Substitutions in a nanobody against a bacterial transcriptional activator domain protein

The target was a protein from Acidobacteriota that contains a bacterial transcriptional activator domain, and the sequence used may be just one domain of it. The site lay across several helices, where hydrophobic side chains were bordered by arginines, glutamates and histidines. All structures and outcomes here were computed, with no binding measurements behind them.

Target sequence: MVAAILRQVVGRESESQADNALVSAFRSQIVRALGEGRWRFADHFCDKLLAEEPRNLEAWLLKGHLAWRHFHDTQAALNCFQRVVILGGFESSNEYVARARNSLAQLLEQLS

Starting nanobody: EVQLVESGGGLVQAGGSLRLSCVASGIGYSLDAMAWYRQPPGNERDWVATIYGDDTAYADSVKGRFTVSRDNAKNTLYLQMNSLEPEDTATYYCWDIFENIWGQGTLVTVSS

The predicted pose of the binder on its target:
């Protein structure tokens, strides 16, 4: 909400509308890819979404879960979850940050 | 540990409707990325629908007839199935994409 308001307020309505349309299209591709089990496609479109919105916590969280659960790439998963916490803030009540902290804890427990 | 329990299956005549529920128990996180799959008797498991955030996607065979939705306050995923056909006969499973956890399934039988 705040990020969307800031984009509107800063007078970037034309650029912001184009960014929203691209992000919406990438989100649609992600949802379909997840349903079809096309994990590499989902990850690819997360990268495209993040090129438009580098601070998108939801997309970073999803990349972390793809890496962990489907690519079995522990380091990539840790990096993505850590990125969520760093971008969102440690004390944040943001649901994506809270989920990333829990995923980090679970992943680290599995490694011990 | 998170567990998923489907319910709402049963015997229904062609043209009828059913609503399936998938209740998540365990840690009370949002059901952000969830899917429904189905396994017809003697066949492989097929994707039905996915919900990711506010976005949804459907297999072509169910589009317009099935609706996936979520009530995070109840930790419940729903699948509303309308205009049921005999080809919809299957065991229906919910799947938590982030946790990679499946429910036990609920049987739907559509008679002509």
């Amino acid at each position: 909400m705040v990020a969307a308001i800031l984009r509107q307020v800063v007078g970037r309505e034309s650029e912001s509308q184009a960014d929203n349309a691209l992000v919406s299209a990438f989100r649609s591709q992600i949802v379909r890819a997840l349903g079809e089990g096309r994990w590499r496609f989902a990850d690819h479109f997360c990268d495209k979404l993040l090129a438009e919105e580098p601070r998108n916590l939801e997309a970073w969280l999803l990349k972390g879960h793809l890496a962990w659960r489907h690519f079995h790439d522990t380091q990539a998963a840790l990096n993505c979850f850590q990125r969520v916490v760093i971008l969102g803030g440690f004390e944040s009540s943001n649901e994506y940050v809270a989920r990333a902290r829990n995923s980090l804890a679970q992943l680290l427990e599995q490694l011990s | 540990e998170v567990q998923l329990v489907e319910s709402g299956g049963g015997l229904v005549q062609a043209g009828g409707s059913l609503r399936l529920s998938c209740v998540a128990s365990g840690i009370g996180y949002s059901l952000d990325a969830m899917a429904w799959y189905r396994q017809p008797p003697g066949n492989e498991r097929d994707w039905v629908a996915t919900i990711y955030g506010d976005d949804t996607a459907y297999a072509d065979s169910v589009k317009g007839r099935f609706t996936v939705s979520r009530d995070n306050a109840k930790n419940t995923l729903y699948l509303q199935m309308n205009s049921l056909e005999p080809e919809d006969t299957a065991t229906y499973y919910c799947w938590d994409i982030f946790e990679n956890i499946w429910g036990q399934g609920t049987l739907v039988t559509v008679s002509s």

Numbering runs sequentially along each chain and follows no antibody scheme. At the start, the nanobody's framework and CDR2 covered the target helix running from Arg27 to Glu36, CDR3 reached target Leu34, Trp39, Leu62, His65 and Arg69, and CDR1 sat near target Glu95. Each mutant was made from the running best and compared with it.

Mutant 1. Changing Glu99 to Val in CDR3 was predicted to be beneficial. The glutamate had formed a salt bridge with target Arg69, whereas the valine made no lasting contact with the target, so the contacts do not explain the gain. Exposed salt bridges often contribute little, because water solvates both charges well. Val99 was carried forward.

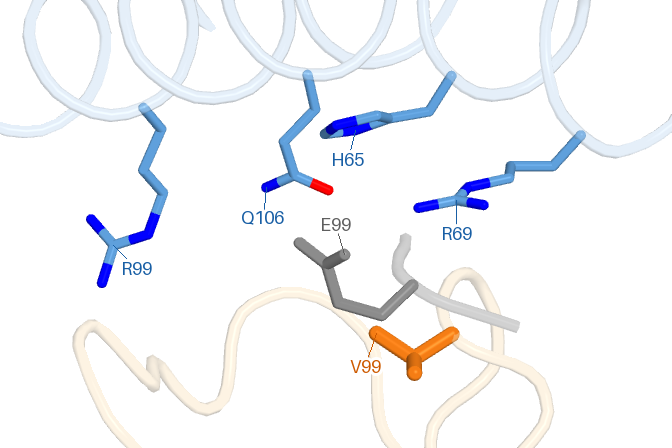
Glu99 to Val near target His65, Arg69, Arg99 and Gln106, with the old side chain in gray, the new one in orange and target residues in blue. Dashes in these pictures mark polar contacts in a single prediction; the text counts only contacts that most of the models share.

Mutant 2. With Gly53 to Lys in CDR2, predicted affinity was much lower. The glycine had only grazed target Glu58. The lysine lay against target Glu58 and Tyr96, hydrogen-bonded to that tyrosine and formed a salt bridge with target Glu95, while binder Tyr52 picked up target Val31. Those contacts look favorable, so the cost may have been in the loop itself, since glycine allows backbone angles that strain other residues. Gly53 stayed.

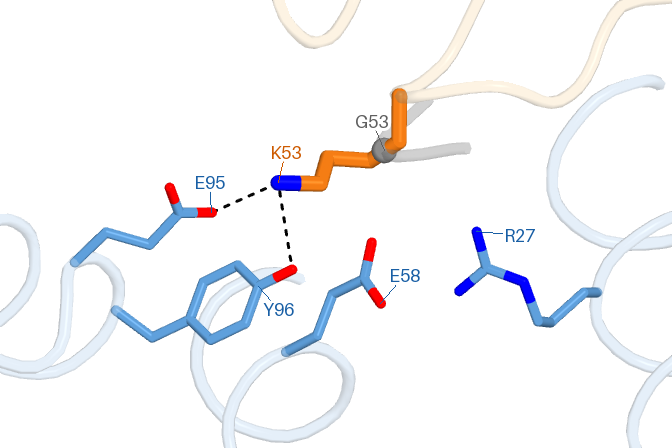
Gly53 to Lys, with target Arg27, Glu58, Glu95 and Tyr96.

Mutant 3. For Ile97 to Leu in CDR3, the predicted effect was strongly negative. The isoleucine had rested against target Leu34 and Trp39, and with leucine the complex could not be modelled reliably. The two side chains are the same size but branch at different carbons, which suggests that shape mattered on this hydrophobic patch. Ile97 was kept.

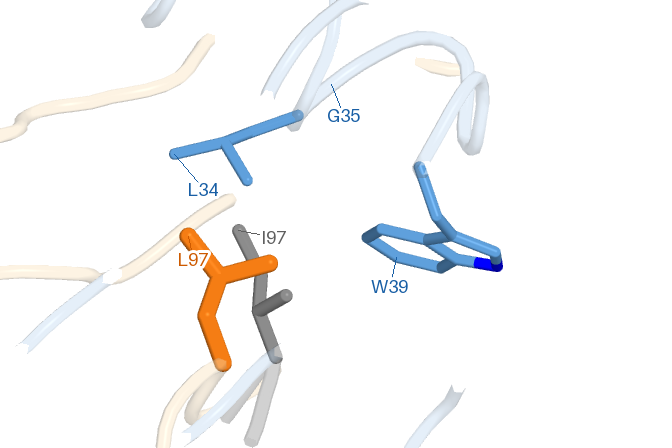
Ile97 to Leu, with target Leu34, Gly35 and Trp39.

Mutant 4. Tyr52 to Arg in CDR2, together with Trp95 to Val in CDR3, was predicted to be neutral. The tyrosine had touched target Leu34, Glu58 and Leu62 and hydrogen-bonded to the Glu58 backbone. Arginine gave up Leu34, kept the rest and added a salt bridge with Glu58. Valine lost the tryptophan's contact with target Trp39. Elsewhere, the backbone of binder Leu31 bonded to target Arg99, binder Asp55 met target Val31, and binder Phe98 reached target Leu66. Gains and losses may have cancelled, but neither substitution was tested alone, and neither was adopted.

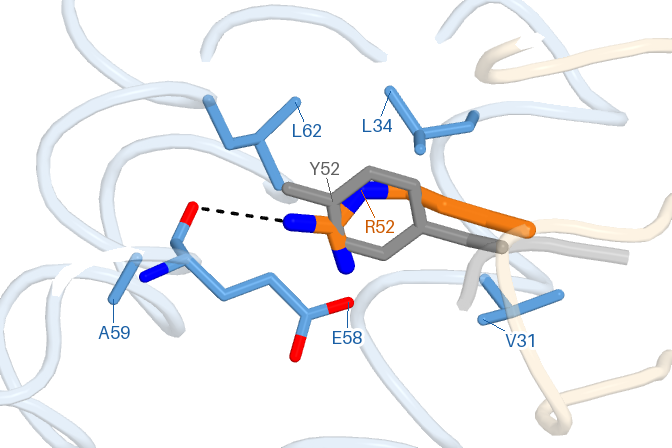
Tyr52 to Arg, with target Val31, Leu34, Glu58, Ala59 and Leu62.

Mutant 5. The mutant carrying Tyr52 to Asp was predicted to bind much worse. No trustworthy binding mode emerged to replace the ring's contacts with target Leu34, Glu58 and Leu62. Aspartate was probably too short to cover the leucines, and it would have brought a negative charge toward Glu58. Arginine, by contrast, had offered length and a complementary charge. The running best was unchanged.

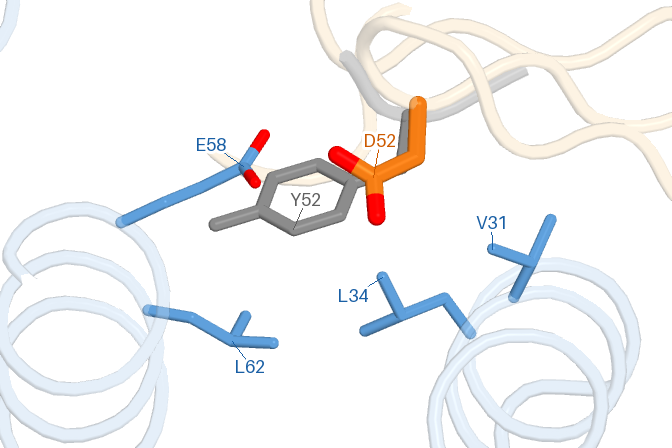
Tyr52 to Asp laid onto the earlier design's pose, with target Val31, Leu34, Glu58 and Leu62.

Mutant 6. Ser30 to Gln in CDR1 had a positive predicted effect. The serine had hydrogen-bonded to target Arg99, which the glutamine only brushed. That arginine now bonded to the backbone of binder Leu31 and lost a salt bridge with binder Asp32, while binder Asp55 gained contact with target Val31. Any benefit seems to have been indirect, perhaps from how CDR1 settled around Arg99. Gln30 joined Val99 in the running best.

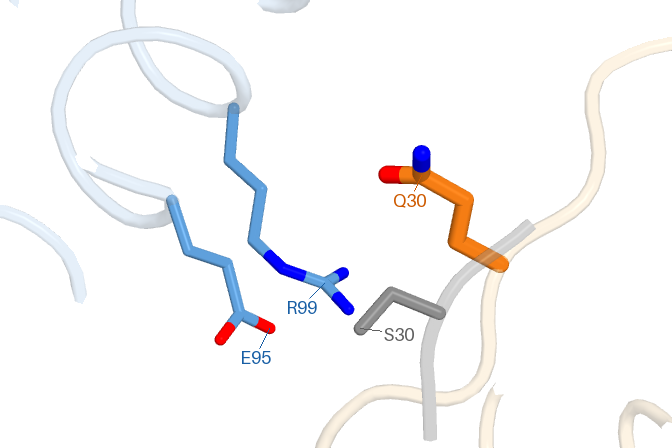
Ser30 to Gln, with target Glu95 and Arg99.

Mutant 7. Replacing Phe98 with Tyr in CDR3 was predicted to be strongly deleterious. The phenylalanine had nestled among target Leu34, Leu62, His65 and His70, and the tyrosine retained only Leu62 and His65. CDR1 changed too: binder Gln30 and Asp32 leaned on target Arg99, Asp32 came close to the like-charged target Glu58, and the Leu31 backbone bond was lost. The likely cause was the added hydroxyl, which needs both room and a hydrogen-bond partner if it is to be buried. Phe98 remained.

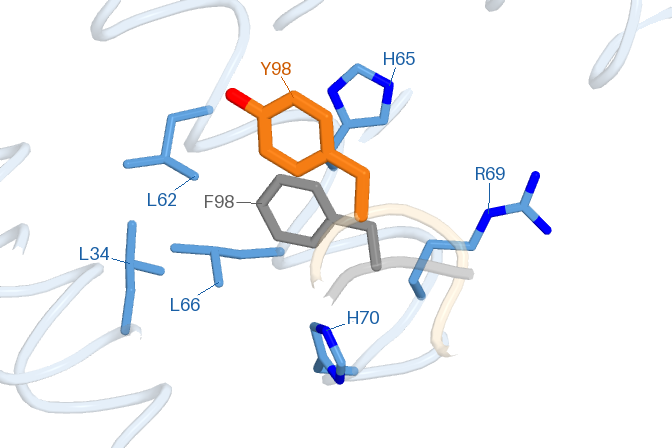
Phe98 to Tyr, with target Leu34, Leu62, His65, Leu66, Arg69 and His70.

Mutant 8. When Tyr52 to Phe was combined with Phe98 to Tyr, predicted affinity was lower. Phe52 kept the old ring's contacts and added target Ile30 and Val31, and the backbone of binder Gly53 bonded to target Glu58. Tyr98 touched target Leu61, Leu62 and His65 but again missed Leu34 and His70. The drop was milder than with Tyr98 alone, so wider hydrophobic contact at position 52 may have compensated in part. Both substitutions were discarded.

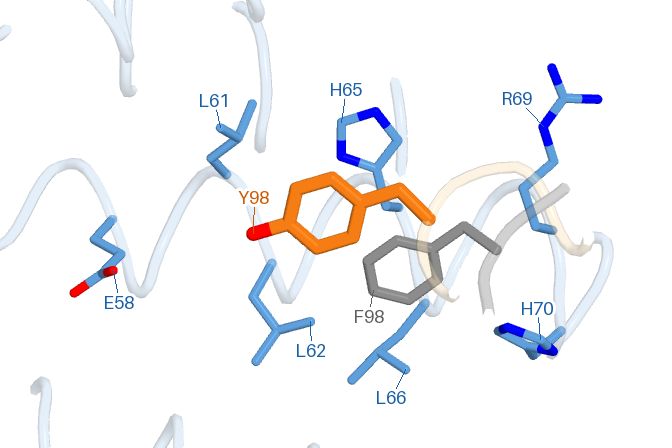
Phe98 to Tyr, with target Glu58, Leu61, Leu62, His65, Leu66, Arg69 and His70.

Mutant 9. Asp55 to Thr in CDR2 left predicted affinity essentially unchanged. The aspartate had lain against target Arg27 and Val31, forming a salt bridge with the arginine but also sitting near the negative target Glu58. Threonine still touched Arg27 and Val31, and binder Phe98 gained target Leu66. Removing the charge plausibly took away an attraction and a repulsion of similar weight. The running best kept Asp55.

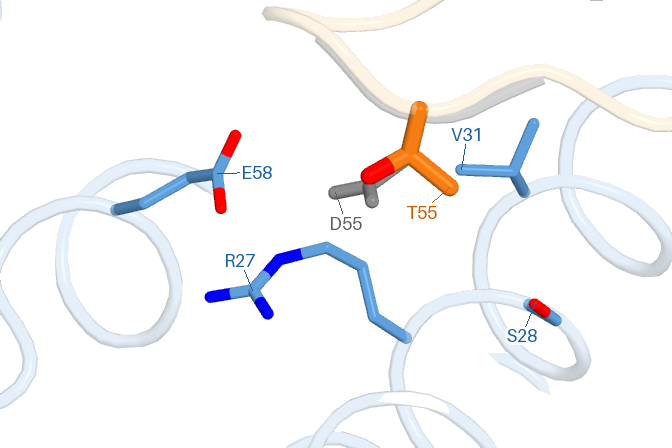
Asp55 to Thr, with target Arg27, Ser28, Val31 and Glu58.

Mutant 10. Asp55 to Tyr was predicted to be deleterious. The tyrosine stayed against target Arg27, with a hydrogen bond in place of the salt bridge, but lost target Val31. Since threonine had done without the charge, the ring's bulk was the more likely problem. This substitution was dropped.

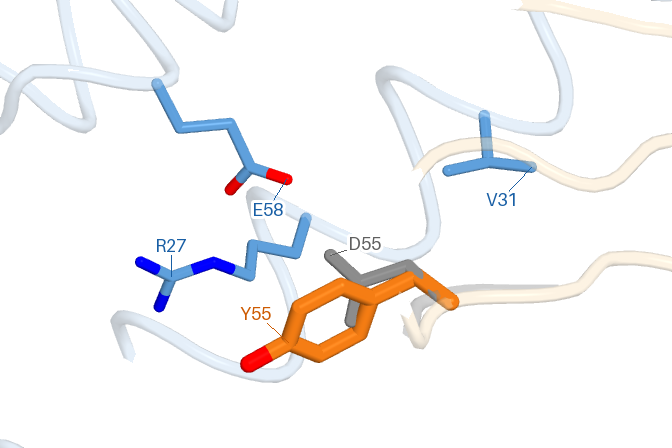
Asp55 to Tyr, with target Arg27, Val31 and Glu58.

Mutant 11. Pairing Asp55 to Thr with Phe98 to Tyr gave a strongly negative predicted effect. Thr55 traded the salt bridge with target Arg27 for a hydrogen bond and still touched target Val31, while Tyr98 lost target Leu34 and His70. A new salt bridge between binder Asp32 and target Arg99 did not rescue the design. Judging from the single mutants, Tyr98 was probably responsible. The running best stood.

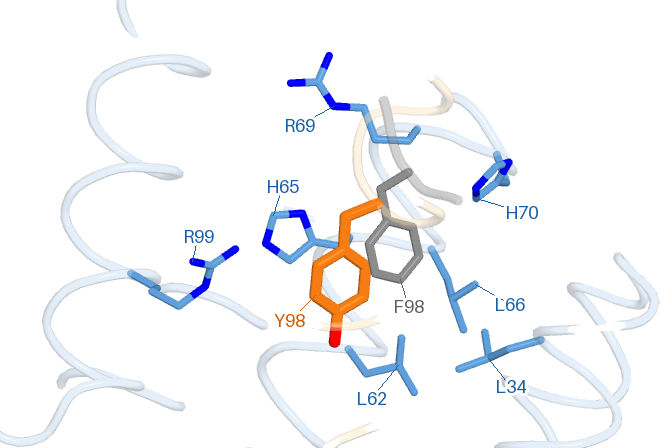
Phe98 to Tyr, with target Leu34, Leu62, His65, Leu66, Arg69, His70 and Arg99.

Mutant 12. With Asp55 to Ile, the nanobody was predicted to bind much worse. Isoleucine pressed against target Arg27, Val31 and Glu58 but had no way to replace the salt bridge. Unlike threonine, which is also beta-branched, it put a wholly nonpolar side chain between charged groups, probably shielding them from water without offering a bond in return. Asp55 was retained.

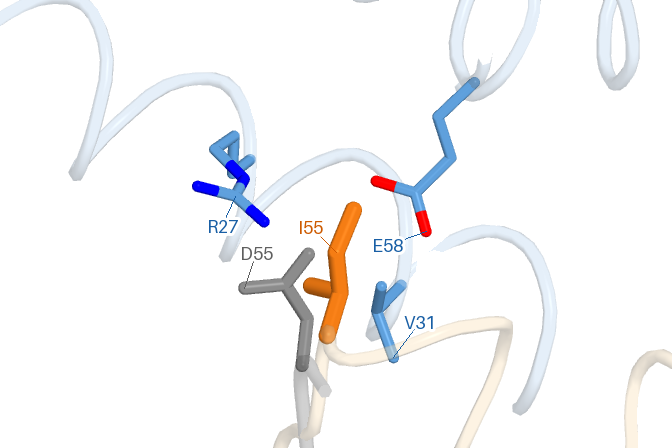
Asp55 to Ile, with target Arg27, Val31 and Glu58.

Mutant 13. Predicted affinity was far lower after Thr56 to Pro in CDR2. Both residues made only glancing contact with target Val31. Neighboring binder Asp55 lost its contact with that valine, and binder Asp32 gained a salt bridge with target Arg99. Proline restricts the backbone and lacks an amide hydrogen, so it may have distorted the end of the loop. It was not kept.

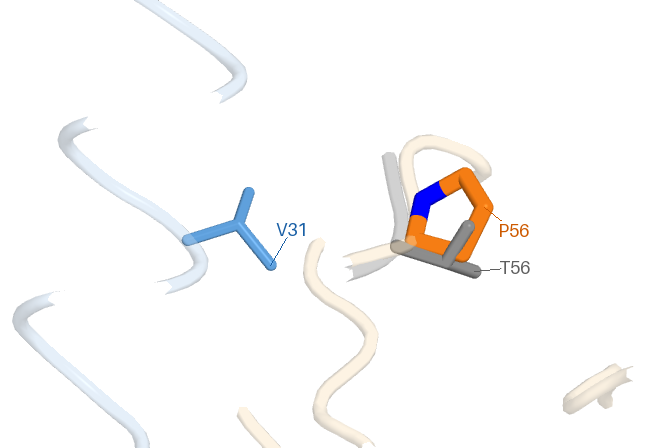
Thr56 to Pro, with target Val31.

Mutant 14. Asp32 to Leu in CDR1, along with Tyr58 to Asp in CDR2, was predicted to be beneficial. Asp32 had hardly reached target His65 and Arg99, whereas leucine settled against target Leu61 and Arg99, a reasonable match for a hydrophobic residue and an arginine's aliphatic stem. Position 58 kept its backbone hydrogen bond to target Arg32, and its new negative charge may have suited that neighbor. The backbone of binder Gln30 now bonded to target Arg99, binder Tyr52 bonded to the backbone of target Leu62, and framework Arg70 formed a salt bridge with target Glu95, though binder Asp55 let go of target Val31. The credit could not be divided between the substitutions, and both entered the running best.

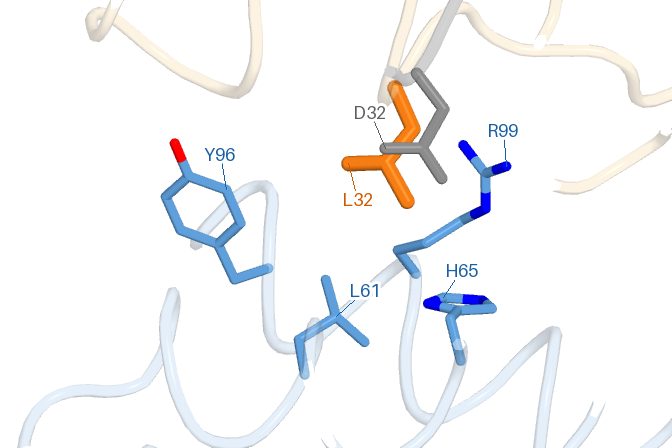
Asp32 to Leu, with target Leu61, His65, Tyr96 and Arg99.

Mutant 15. Reverting Leu32 to Asp while changing Phe98 to Tyr was predicted to be strongly deleterious. The aspartate formed a salt bridge with target Arg99, but it lost target Leu61 and sat near the like charge of target Glu58. Tyr98 again gave up target Leu34 and His70. Hydrogen bonds from binder Gln30, Tyr52 and Asn72 to the target also disappeared. Leu32 and Phe98 stayed.

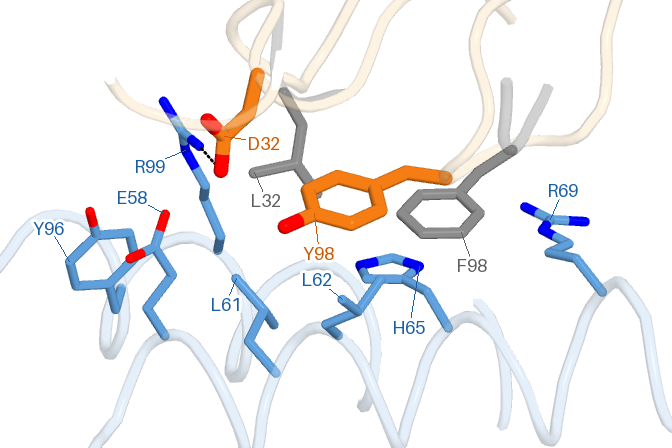
Phe98 to Tyr and Leu32 to Asp, with target Glu58, Leu61, Leu62, His65, Arg69, Tyr96 and Arg99.

Mutant 16. Phe98 to Tyr alone, now with Leu32 and Asp58 present, had a negative predicted effect. The ring exchanged target Leu34 and His70 for Leu61, and the nanobody shifted on the site. Binder Leu32 reached target Glu95 and Tyr96, while binder Thr50 left target Gly35 and binder Tyr52 lost its bond to the target Leu62 backbone. The loss was smaller than in mutant 15, which differed only at position 32, suggesting that leucine suited that spot better than aspartate. The running best did not change.

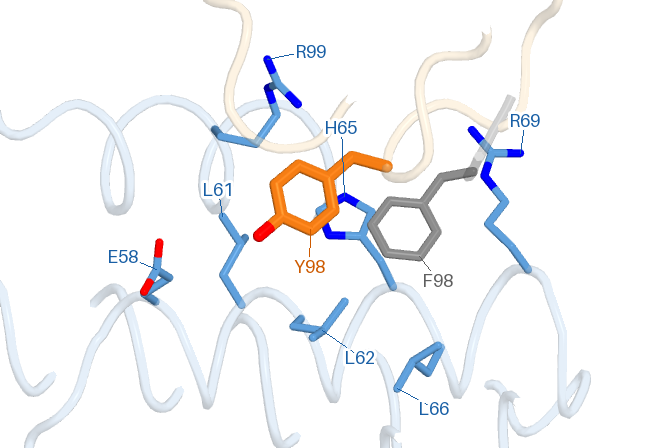
Phe98 to Tyr, with target Glu58, Leu61, Leu62, His65, Leu66, Arg69 and Arg99.

Mutant 17. On the same background, Asp55 to Thr plus Phe98 to Tyr was predicted to bind worse. Thr55 replaced the salt bridge with a hydrogen bond to target Arg27 and added target Val31. Tyr98 gained target Leu61 and a backbone bond to target Arg69, yet still lacked Leu34 and His70. The nanobody shifted again, and binder Arg70 lost its salt bridge with target Glu95. Threonine apparently did little to offset the tyrosine, and neither was adopted.

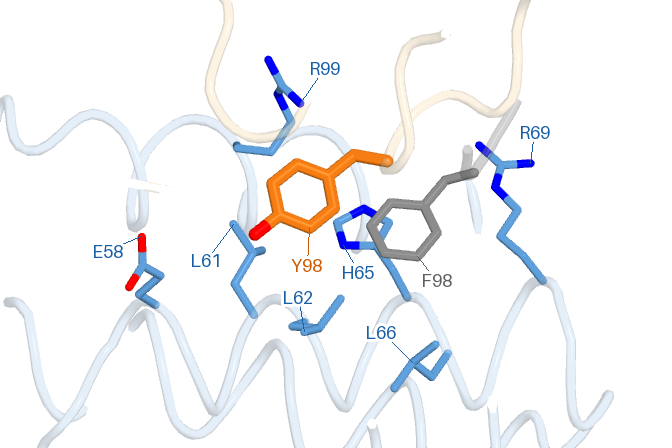
Phe98 to Tyr, with target Glu58, Leu61, Leu62, His65, Leu66, Arg69 and Arg99.

The best design overall was mutant 14, carrying Ser30 to Gln, Asp32 to Leu, Tyr58 to Asp and Glu99 to Val. It was predicted to bind far better than the starting nanobody, and its interface was modelled with confidence.

Final sequence: EVQLVESGGGLVQAGGSLRLSCVASGIGYQLLAMAWYRQPPGNERDWVATIYGDDTADADSVKGRFTVSRDNAKNTLYLQMNSLEPEDTATYYCWDIFVNIWGQGTLVTVSS

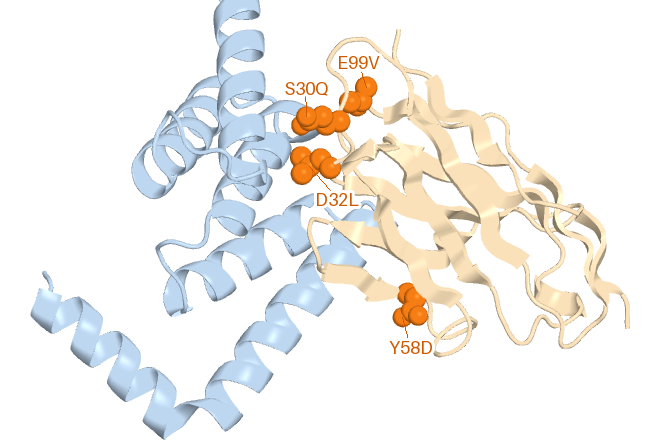
The whole final complex, with the target in pale blue, the binder in pale orange and the side chains that differ from the start as orange spheres.

For this target, the predictions favored a closely fitted hydrophobic center. Binder Phe98 sat among target Leu34, Leu62, His65 and His70, and Ile97 lay on target Leu34 and Trp39, with Trp95 also touching that tryptophan. Binder position 52 appeared to need a large side chain able to reach target Leu62, with tyrosine the one retained. Binder Tyr37, Trp47, Thr50 and Ala57 covered the target helix from Val31 to Glu36 but were never varied.

Around the rim, the predictions favored Gln30 and Leu32 by target Arg99, a small polar residue such as Asp or Thr at position 55 by target Arg27, and Val over Glu at position 99. Asp58 arrived only alongside Leu32, so its own value remained uncertain. The predicted liabilities in the binder were Tyr at 98, Leu at 97, Asp at 52, Lys in place of Gly53, Ile or Tyr at 55, and Pro at 56. An added salt bridge was no reliable sign of higher predicted affinity, so preserving the central packing and the shape of CDR2 looked like the better priority.